# Designing a minibinder against an Acidithiobacillus marinus cupin

This site on a cupin from Acidithiobacillus marinus posed a mixed chemical problem. It offered strands bearing aromatic and aliphatic side chains, loops rich in lysine and arginine, and a pocket lined with histidines. A binder had to cover oily surface while leaving polar groups with partners or with access to water.

Target sequence: MLAGLRVVKMLLSHTVRFCEKIQVRRSPDQVIGGASHPYLLRWFLLPKNRYFNVYLHVFLRSDDDRAMHDHPWHNMSYLVHGAYIEHRQSIGGLDSDQLQRPGSIVFRKATQAHRIELIDDAPCTSLFFTGPKIREWGFYTPQGWVHWRDFLDNPNA

Starting minibinder, 94 residues: NTLEKLLKLMLIFFALSIGAYLFIKGKLSKDEFKKVIEKQKQKYKAVEGSSEEFDDFLADYEKIANSDVDYSKDVPDDDEDDEEDEEEEKHIPE

Predicted starting complex, target first:
Amino acid sequence: MLAGLRVVKMLLSHTVRFCEKIQVRRSPDQVIGGASHPYLLRWFLLPKNRYFNVYLHVFLRSDDDRAMHDHPWHNMSYLVHGAYIEHRQSIGGLDSDQLQRPGSIVFRKATQAHRIELIDDAPCTSLFFTGPKIREWGFYTPQGWVHWRDFLDNPNA
Amino acid sequence: NTLEKLLKLMLIFFALSIGAYLFIKGKLSKDEFKKVIEKQKQKYKAVEGSSEEFDDFLADYEKIANSDVDYSKDVPDDDEDDEEDEEEEKHIPE
């Protein structure tokens, strides 16, 4: 137990330093939320491609709590630094909340509705893995699923 | 250990992702894609054992593989969609 915990702690420290080096070496490749409302910084860790992508993510703010979202691809997260609560909507509309902390590995199918809430608004760092686009994605509102373009054009609907 | 586990799970996810993309583009046969799915299912079981979450994750790949729909007919050349894909990507959260 103690030896295994020390190894996990050392591997996380190395991963944190690797992530910090990326952040120092270059600006994010994408800023989710745009320059006016940035909330997720993204670096491409592999050349961008249609098969499989690996991103470094830094969360600056929680997801909007008015609507959960899904994704155009299956995905996996590895939380490197910080902690957050993942809110999921399961079959039948029942929500579940799971605390994720450094070392957490989370698979999600593309259709999984979720939102991420930062603990105490503290920034989090993750490695994010995506497959190829297999569907259109969007937001789950009281009126039902709304395509991302329609939702962002009319966020108060 | 956690890093070894992460690397193994990354390779599993990578293989499934490439297989699905190639199958959708008509460059991998249905039988070849089914073999990829089965191989990665066995690898995951060796790493994590049984997992309802992973089985649900695989269900979408298995539906694609078993479908009679010819996905290659209706998938446009990706070069035509690059600008729209880049705009969409700027909005996709984690």

Structures and effects on binding alike came from computed models of the complex, with nothing measured. In the starting model, the binder's first and third helices met the target around F107, while its acidic loop, fourth helix and tail led past target R50 to the histidines. Each mutant was made from, and compared with, the best design so far, called the parent sequence. Swaps always name binder residues.

Mutant 1. L3→Q, Y21→T and D79→T left predicted binding about the same, and the parent sequence stayed. Binder Q3 still touched target L11, adding contact with V8 and a hydrogen bond to T15. The binder's Y21 ring had rested against target R50, Y51 and P132, but the smaller threonine reached only Y51. Binder position 79 lost a glancing contact. Gains and losses may have cancelled.

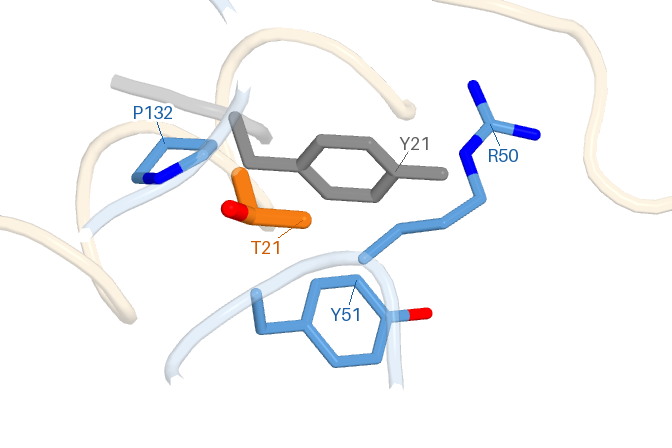
Y21→T is shown with the old side chain in gray, the new one in orange, and target R50, Y51 and P132 in blue. Throughout, dashed lines are the polar contacts of just the one model drawn; the description keeps to bonds found in a majority of the models.

Mutant 2. I92→Y, P93→Q and E94→T were predicted to diminish binding and were dropped. Binder I92 had lain against target P72, W73 and W137, and binder P93 against target H69 and W137. Binder E94 had hydrogen-bonded to target H57, S77 and S126 in the pocket. The mutant could not be placed reliably, which suggested that the tail mattered without singling out a residue.

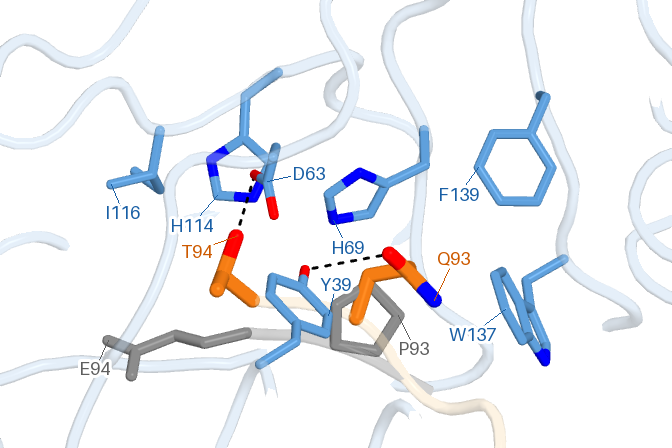
E94→T and P93→Q are shown near target Y39, H69, H114 and W137.

Mutant 3. For D78→Y, E88→A and I92→D, the predicted effect was negative, so the parent sequence stood. The swaps removed the acids that had paired with target R50 and K133, and put a charge where isoleucine had met target W73 and W137. Either change could have been costly, but the new arrangement was too uncertain to interpret.

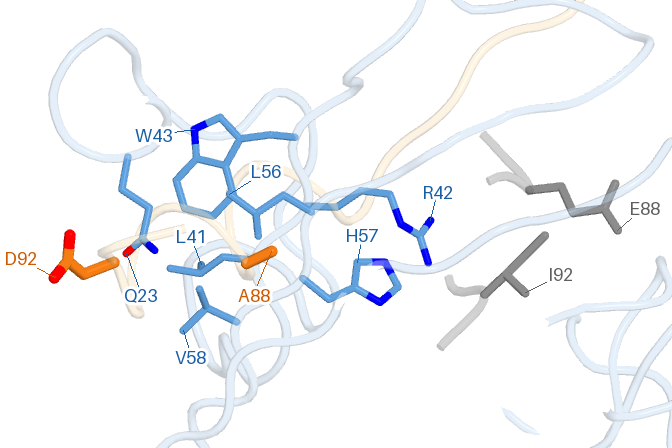
I92→D and E88→A are shown with the mutant laid onto the parent's pose, alongside target residues including R42, W43 and H57.

Mutant 4. The mutant carrying K90→R and E94→T was predicted to bind more weakly and was set aside. Binder K90 had only grazed target Q30, V31 and I32, whereas binder E94 had been closely engaged in the pocket. A short, branched threonine may have been unable to reach the same partners, although no dependable structure emerged to check this.

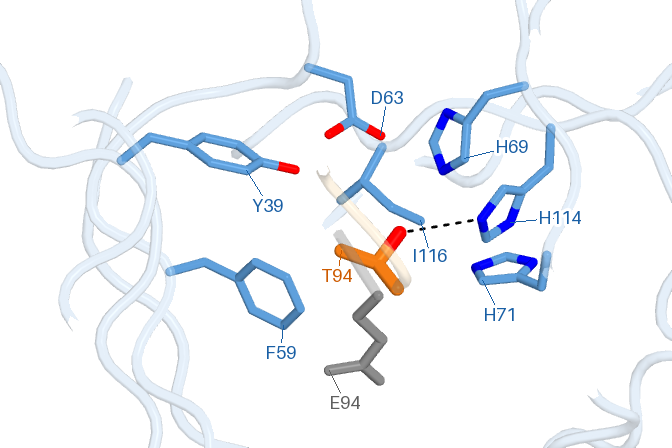
E94→T is shown among target F59, H69, H71 and H114.

Mutant 5. F13→W, E53→W and E94→W had a negative predicted effect and were discarded. Binder F13 had nestled among target residues including F52, F107 and F129, and binder E53 had formed a salt bridge with target R88. Tryptophan may have been too bulky for the phenylalanine's hollow or the histidine pocket, but the model gave no trustworthy placement.

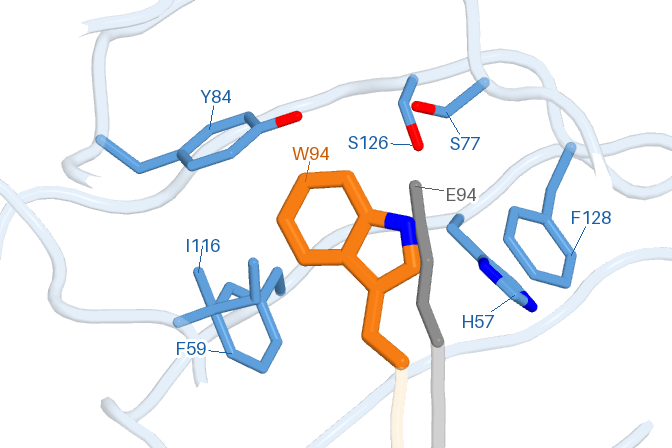
E94→W is shown with target H57, F59, S77, S126 and F128.

Mutant 6. Together, T2→W, M10→Y and K90→T were predicted to diminish binding, and none was kept. Binder T2 and K90 had been peripheral, while binder M10 had leaned on target F129. Exchanging flexible methionine for a rigid ring with a hydroxyl may have disturbed that nonpolar fit. The mutant's own contacts remained uncertain.

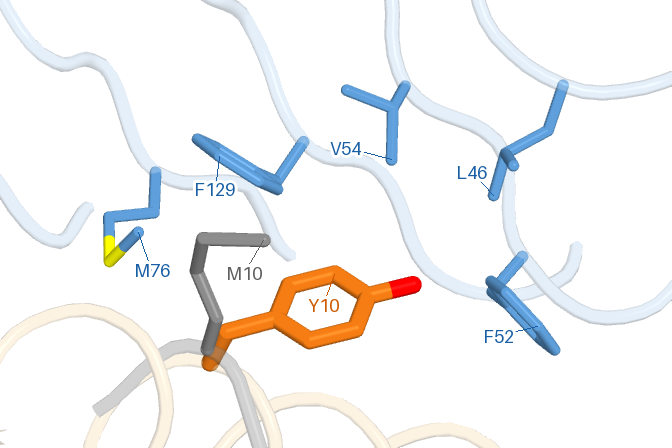
M10→Y is shown beside target F52, V54, M76 and F129.

Mutant 7. L22→K, D68→K and E94→Q were predicted to boost binding greatly, and this became the parent sequence. Binder K22 gained contact with target Y51, while binder position 68 still had no steady partner. Binder Q94 lost the hydrogen bond to target S77 but kept those to H57 and S126, along with backbone-mediated bonds to H69, H71 and H114. Glutamine has glutamate's reach without its charge, so it may have been easier to bury beside target F59 and F128. The first helix also gained contacts, and no swap could be credited alone.

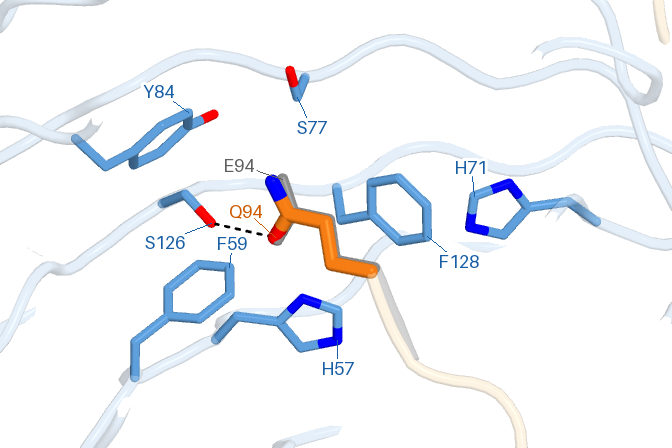
E94→Q is shown with target H57, F59, H71, S77, S126 and F128.

Mutant 8. With D56→L, F57→W and E89→V, the design was predicted to bind much more weakly, and the parent sequence was retained. In the third helix, binder L56 gave up a salt bridge to target K109, and binder W57 lacked the old contact with target R108. In the fourth, valine could not reproduce glutamate's salt bridge to target K48 or its hydrogen bonds to Q30 and Y55. These polar losses plausibly outweighed contacts gained elsewhere.

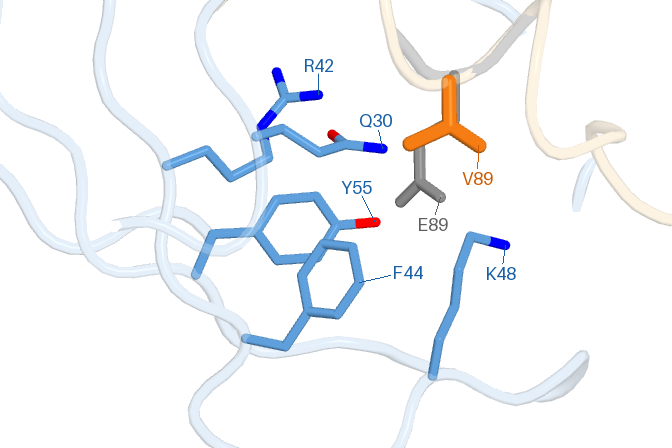
E89→V is shown near target Q30, R42, F44, K48 and Y55.

Mutant 9. The predicted effect of L6→I, F13→M and I92→G was strongly negative, and they were dropped. Binder L6 had touched target Y78 and I105, binder F13 had filled the hollow by target F107 and F129, and binder I92 had covered target W73 and W137. Altering all three probably eroded hydrophobic packing, with glycine also loosening the tail, though the complex could not be modelled with confidence.

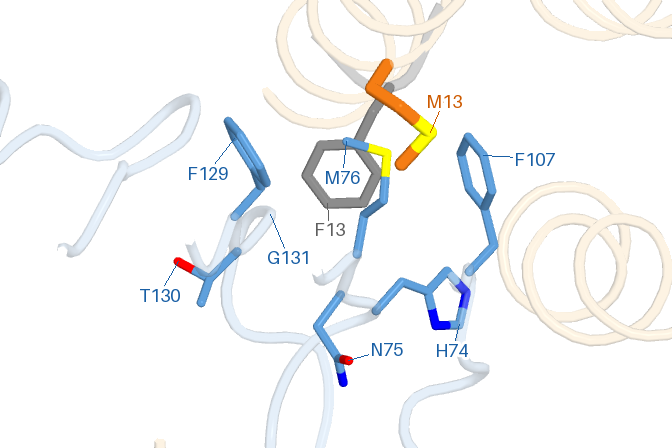
F13→M is shown with the mutant laid onto the parent's pose, near target H74, M76, F107 and F129.

Mutant 10. L9→M, S17→A and E89→N were predicted to be roughly neutral and were not carried forward. Binder M9 kept target I105 and F107 as neighbours and added M76, while binder position 17 remained marginal. Binder N89 lost the salt bridge to target K48 but hydrogen-bonded to Q30, R42 and Y55. Set beside the valine in mutant 8, this hinted that hydrogen bonding mattered more than charge here.

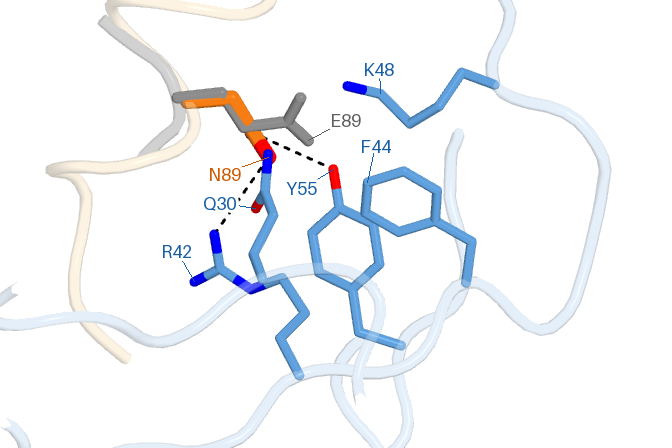
E89→N is shown with target Q30, R42, F44, K48 and Y55.

Mutant 11. F13→L, D85→E and E88→Y were predicted to diminish binding, leaving the parent sequence in place. Binder L13 picked up target F52 but no longer reached H74, M76, T130 or G131. Binder E85 added a salt bridge to target K48, while binder Y88 traded a salt bridge to target K133 for wider packing and a hydrogen bond to E136. An underfilled hollow around the leucine was one plausible cause.

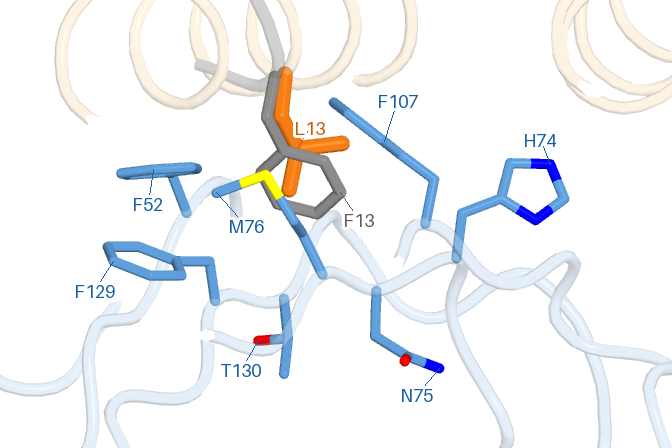
F13→L is shown among target F52, H74, M76, F107 and F129.

Mutant 12. L3→I, Y21→D and Y61→E gave a design predicted to bind more weakly, which was not kept. Binder position 3 stayed peripheral, and binder E61 hydrogen-bonded to target H74 where the ring had rested against it. Binder D21 retained target P132 but lost R50 and Y51. Reduced aromatic contact may have contributed, although mutant 1 had tolerated losing the ring at binder position 21.

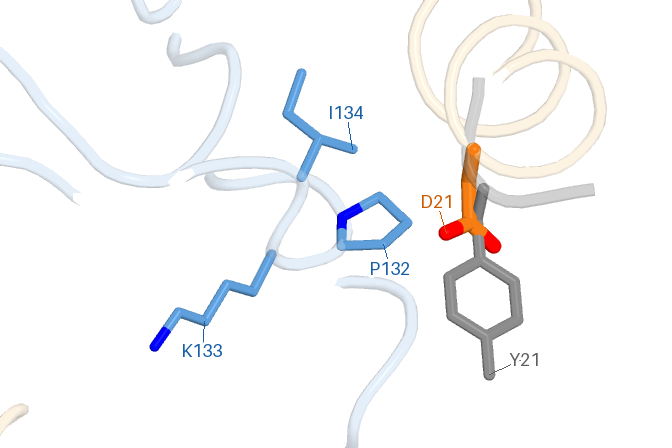
Y21→D is shown with the old binder laid onto the new pose, beside target P132, K133 and I134.

Mutant 13. After K22→R, D56→W and D77→Q, predicted binding was essentially unchanged, and the parent sequence remained. Binder R22 only brushed target Y51, and binder Q77 lost a backbone hydrogen bond to target R50. Binder W56 replaced its salt bridge to target K109 with packing and a backbone hydrogen bond. Meanwhile binder D60 paired with that lysine, perhaps compensating.

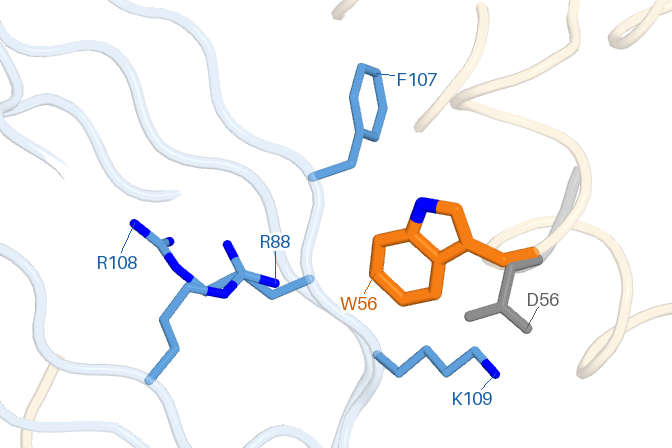
D56→W is shown near target R88, F107, R108 and K109.

Mutant 14. D78→K and E86→D were predicted to diminish binding sharply and were discarded. Both before and after, these positions only skimmed the target, near R50 and Q30 respectively. Charge reversal near an arginine could have been repulsive, and binder T2, K5 and I64 lost contacts elsewhere, but the local contacts did not explain so large an effect.

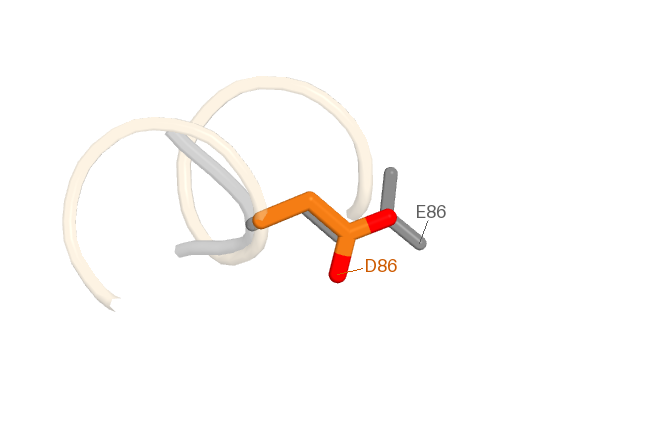
E86→D is shown with no target residue close enough to be drawn.

Mutant 15. With F14→R and D74→Y, the mutant was predicted to bind more tightly and became the parent sequence. In the binder's loop, D74 had sat near the like charge of target E136. Tyrosine removed that pairing and lay along target K133, I134, R135 and E136. Binder R14 kept contact with target F52 but lost V54 and F129. The tyrosine therefore seemed the likelier source of the gain, though neither swap was tested alone.

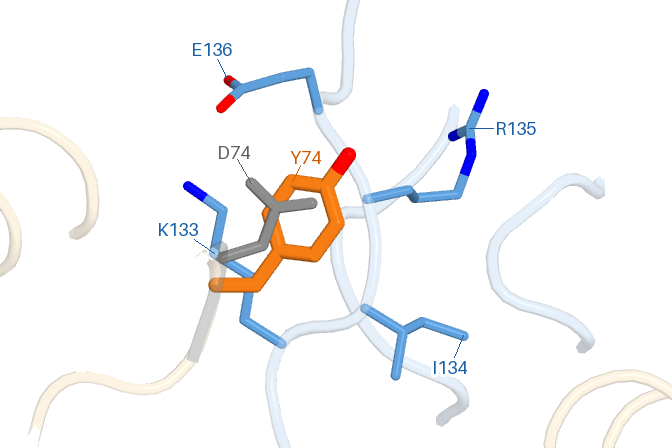
D74→Y is shown beside target K133, I134, R135 and E136.

Mutant 16. Y21→G and H91→Y made little difference to predicted binding and were not adopted. Binder Y91 met target W148 and L152 just as histidine had, suggesting that either ring would serve. Binder G21 surrendered most of the tyrosine's contact, while binder K25 moved against target Y51. As in mutant 1, that tyrosine appeared dispensable.

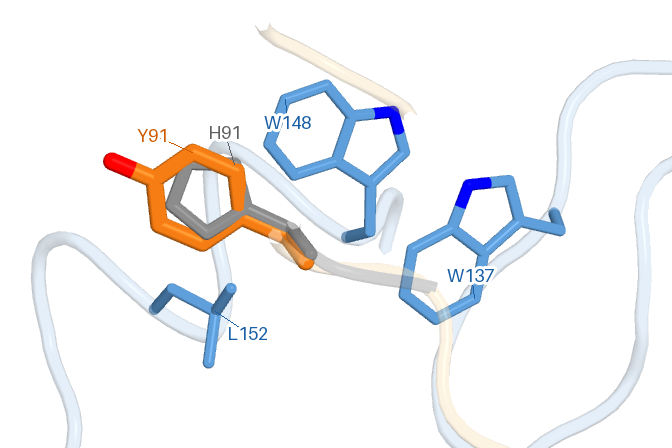
H91→Y is shown with target W137, W148 and L152.

Mutant 17. The predicted effect of E53→D, E80→A and E86→Y was about neutral, so the parent sequence stood. The shorter binder D53 lost the salt bridge to target R88, and binder position 80 stayed marginal. Binder Y86 settled against target Q30 and F44 and hydrogen-bonded to the backbone of D29, possibly offsetting the loss.

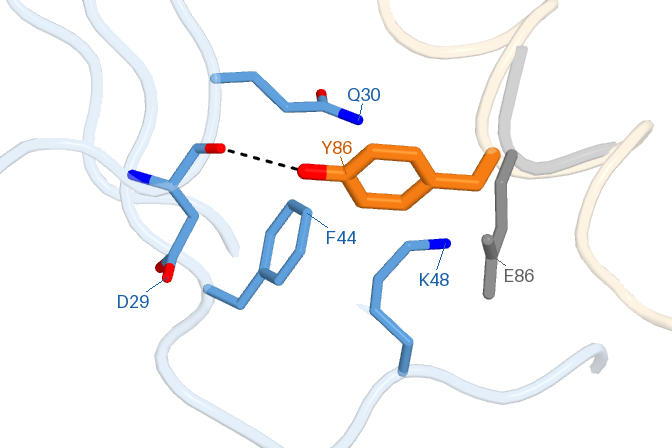
E86→Y is shown near target D29, Q30, F44 and K48.

Mutant 18. K5→L and D82→N left predicted binding much as it was, and neither was kept. Binder L5 touched target I105 as lysine had, presumably because both offer a hydrocarbon stretch. Binder position 82 lost only a faint contact with target R50.

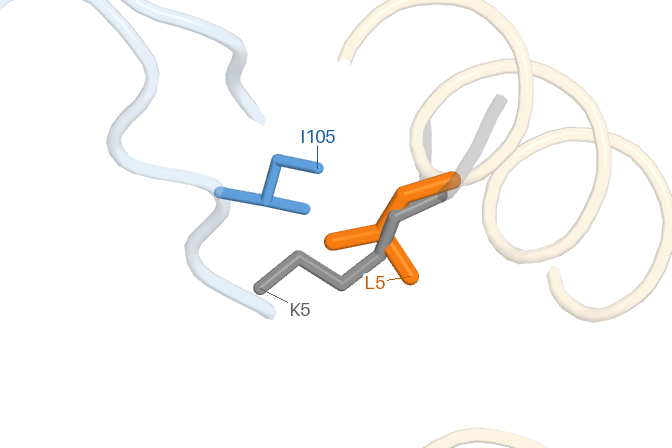
K5→L is shown beside target I105.

The best design overall was mutant 15, which combined F14→R and D74→Y with L22→K, D68→K and E94→Q from mutant 7. Its interface was modelled confidently, and it was predicted to bind much more tightly than the starting design.

Final sequence: NTLEKLLKLMLIFRALSIGAYKFIKGKLSKDEFKKVIEKQKQKYKAVEGSSEEFDDFLADYEKIANSKVDYSKYVPDDDEDDEEDEEEEKHIPQ

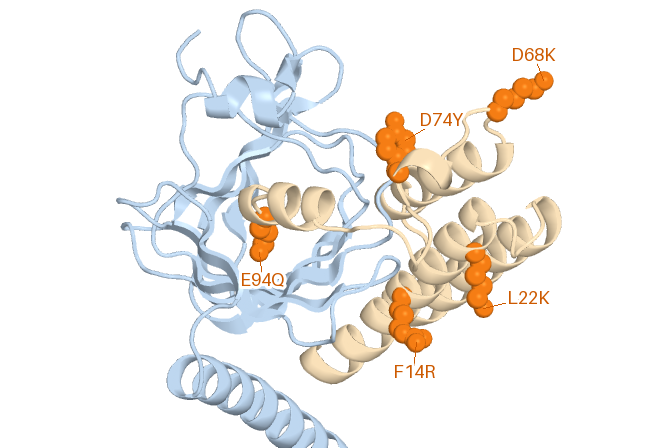
The whole final complex is shown with the target in pale blue, the binder in pale orange, and side chains that differ from the start as orange spheres.

The predictions favored a binder that held both the hydrophobic surface and the histidine pocket, although grouped swaps made each positional preference an inference. On the binder's helices, they favored phenylalanine at 13, supported by nonpolar L6, L9, M10 and F57, against the patch around target I105, F107 and F129. In the tail, they favored binder I92 and P93 against target W137, followed by a long, neutral, hydrogen-bonding glutamine at 94. Between those regions, they favored tyrosine at binder position 74, a hydrogen-bonding side chain at 89, and an acid within reach of target K109.

The predictions disfavored designs with threonine or tryptophan at binder position 94, valine at 89, lysine at 78, or any of the tested replacements for F13 or I92. Added contacts alone were no guarantee of tighter predicted binding, so a new swap should first preserve the hydrophobic fit and the polar partners already in place.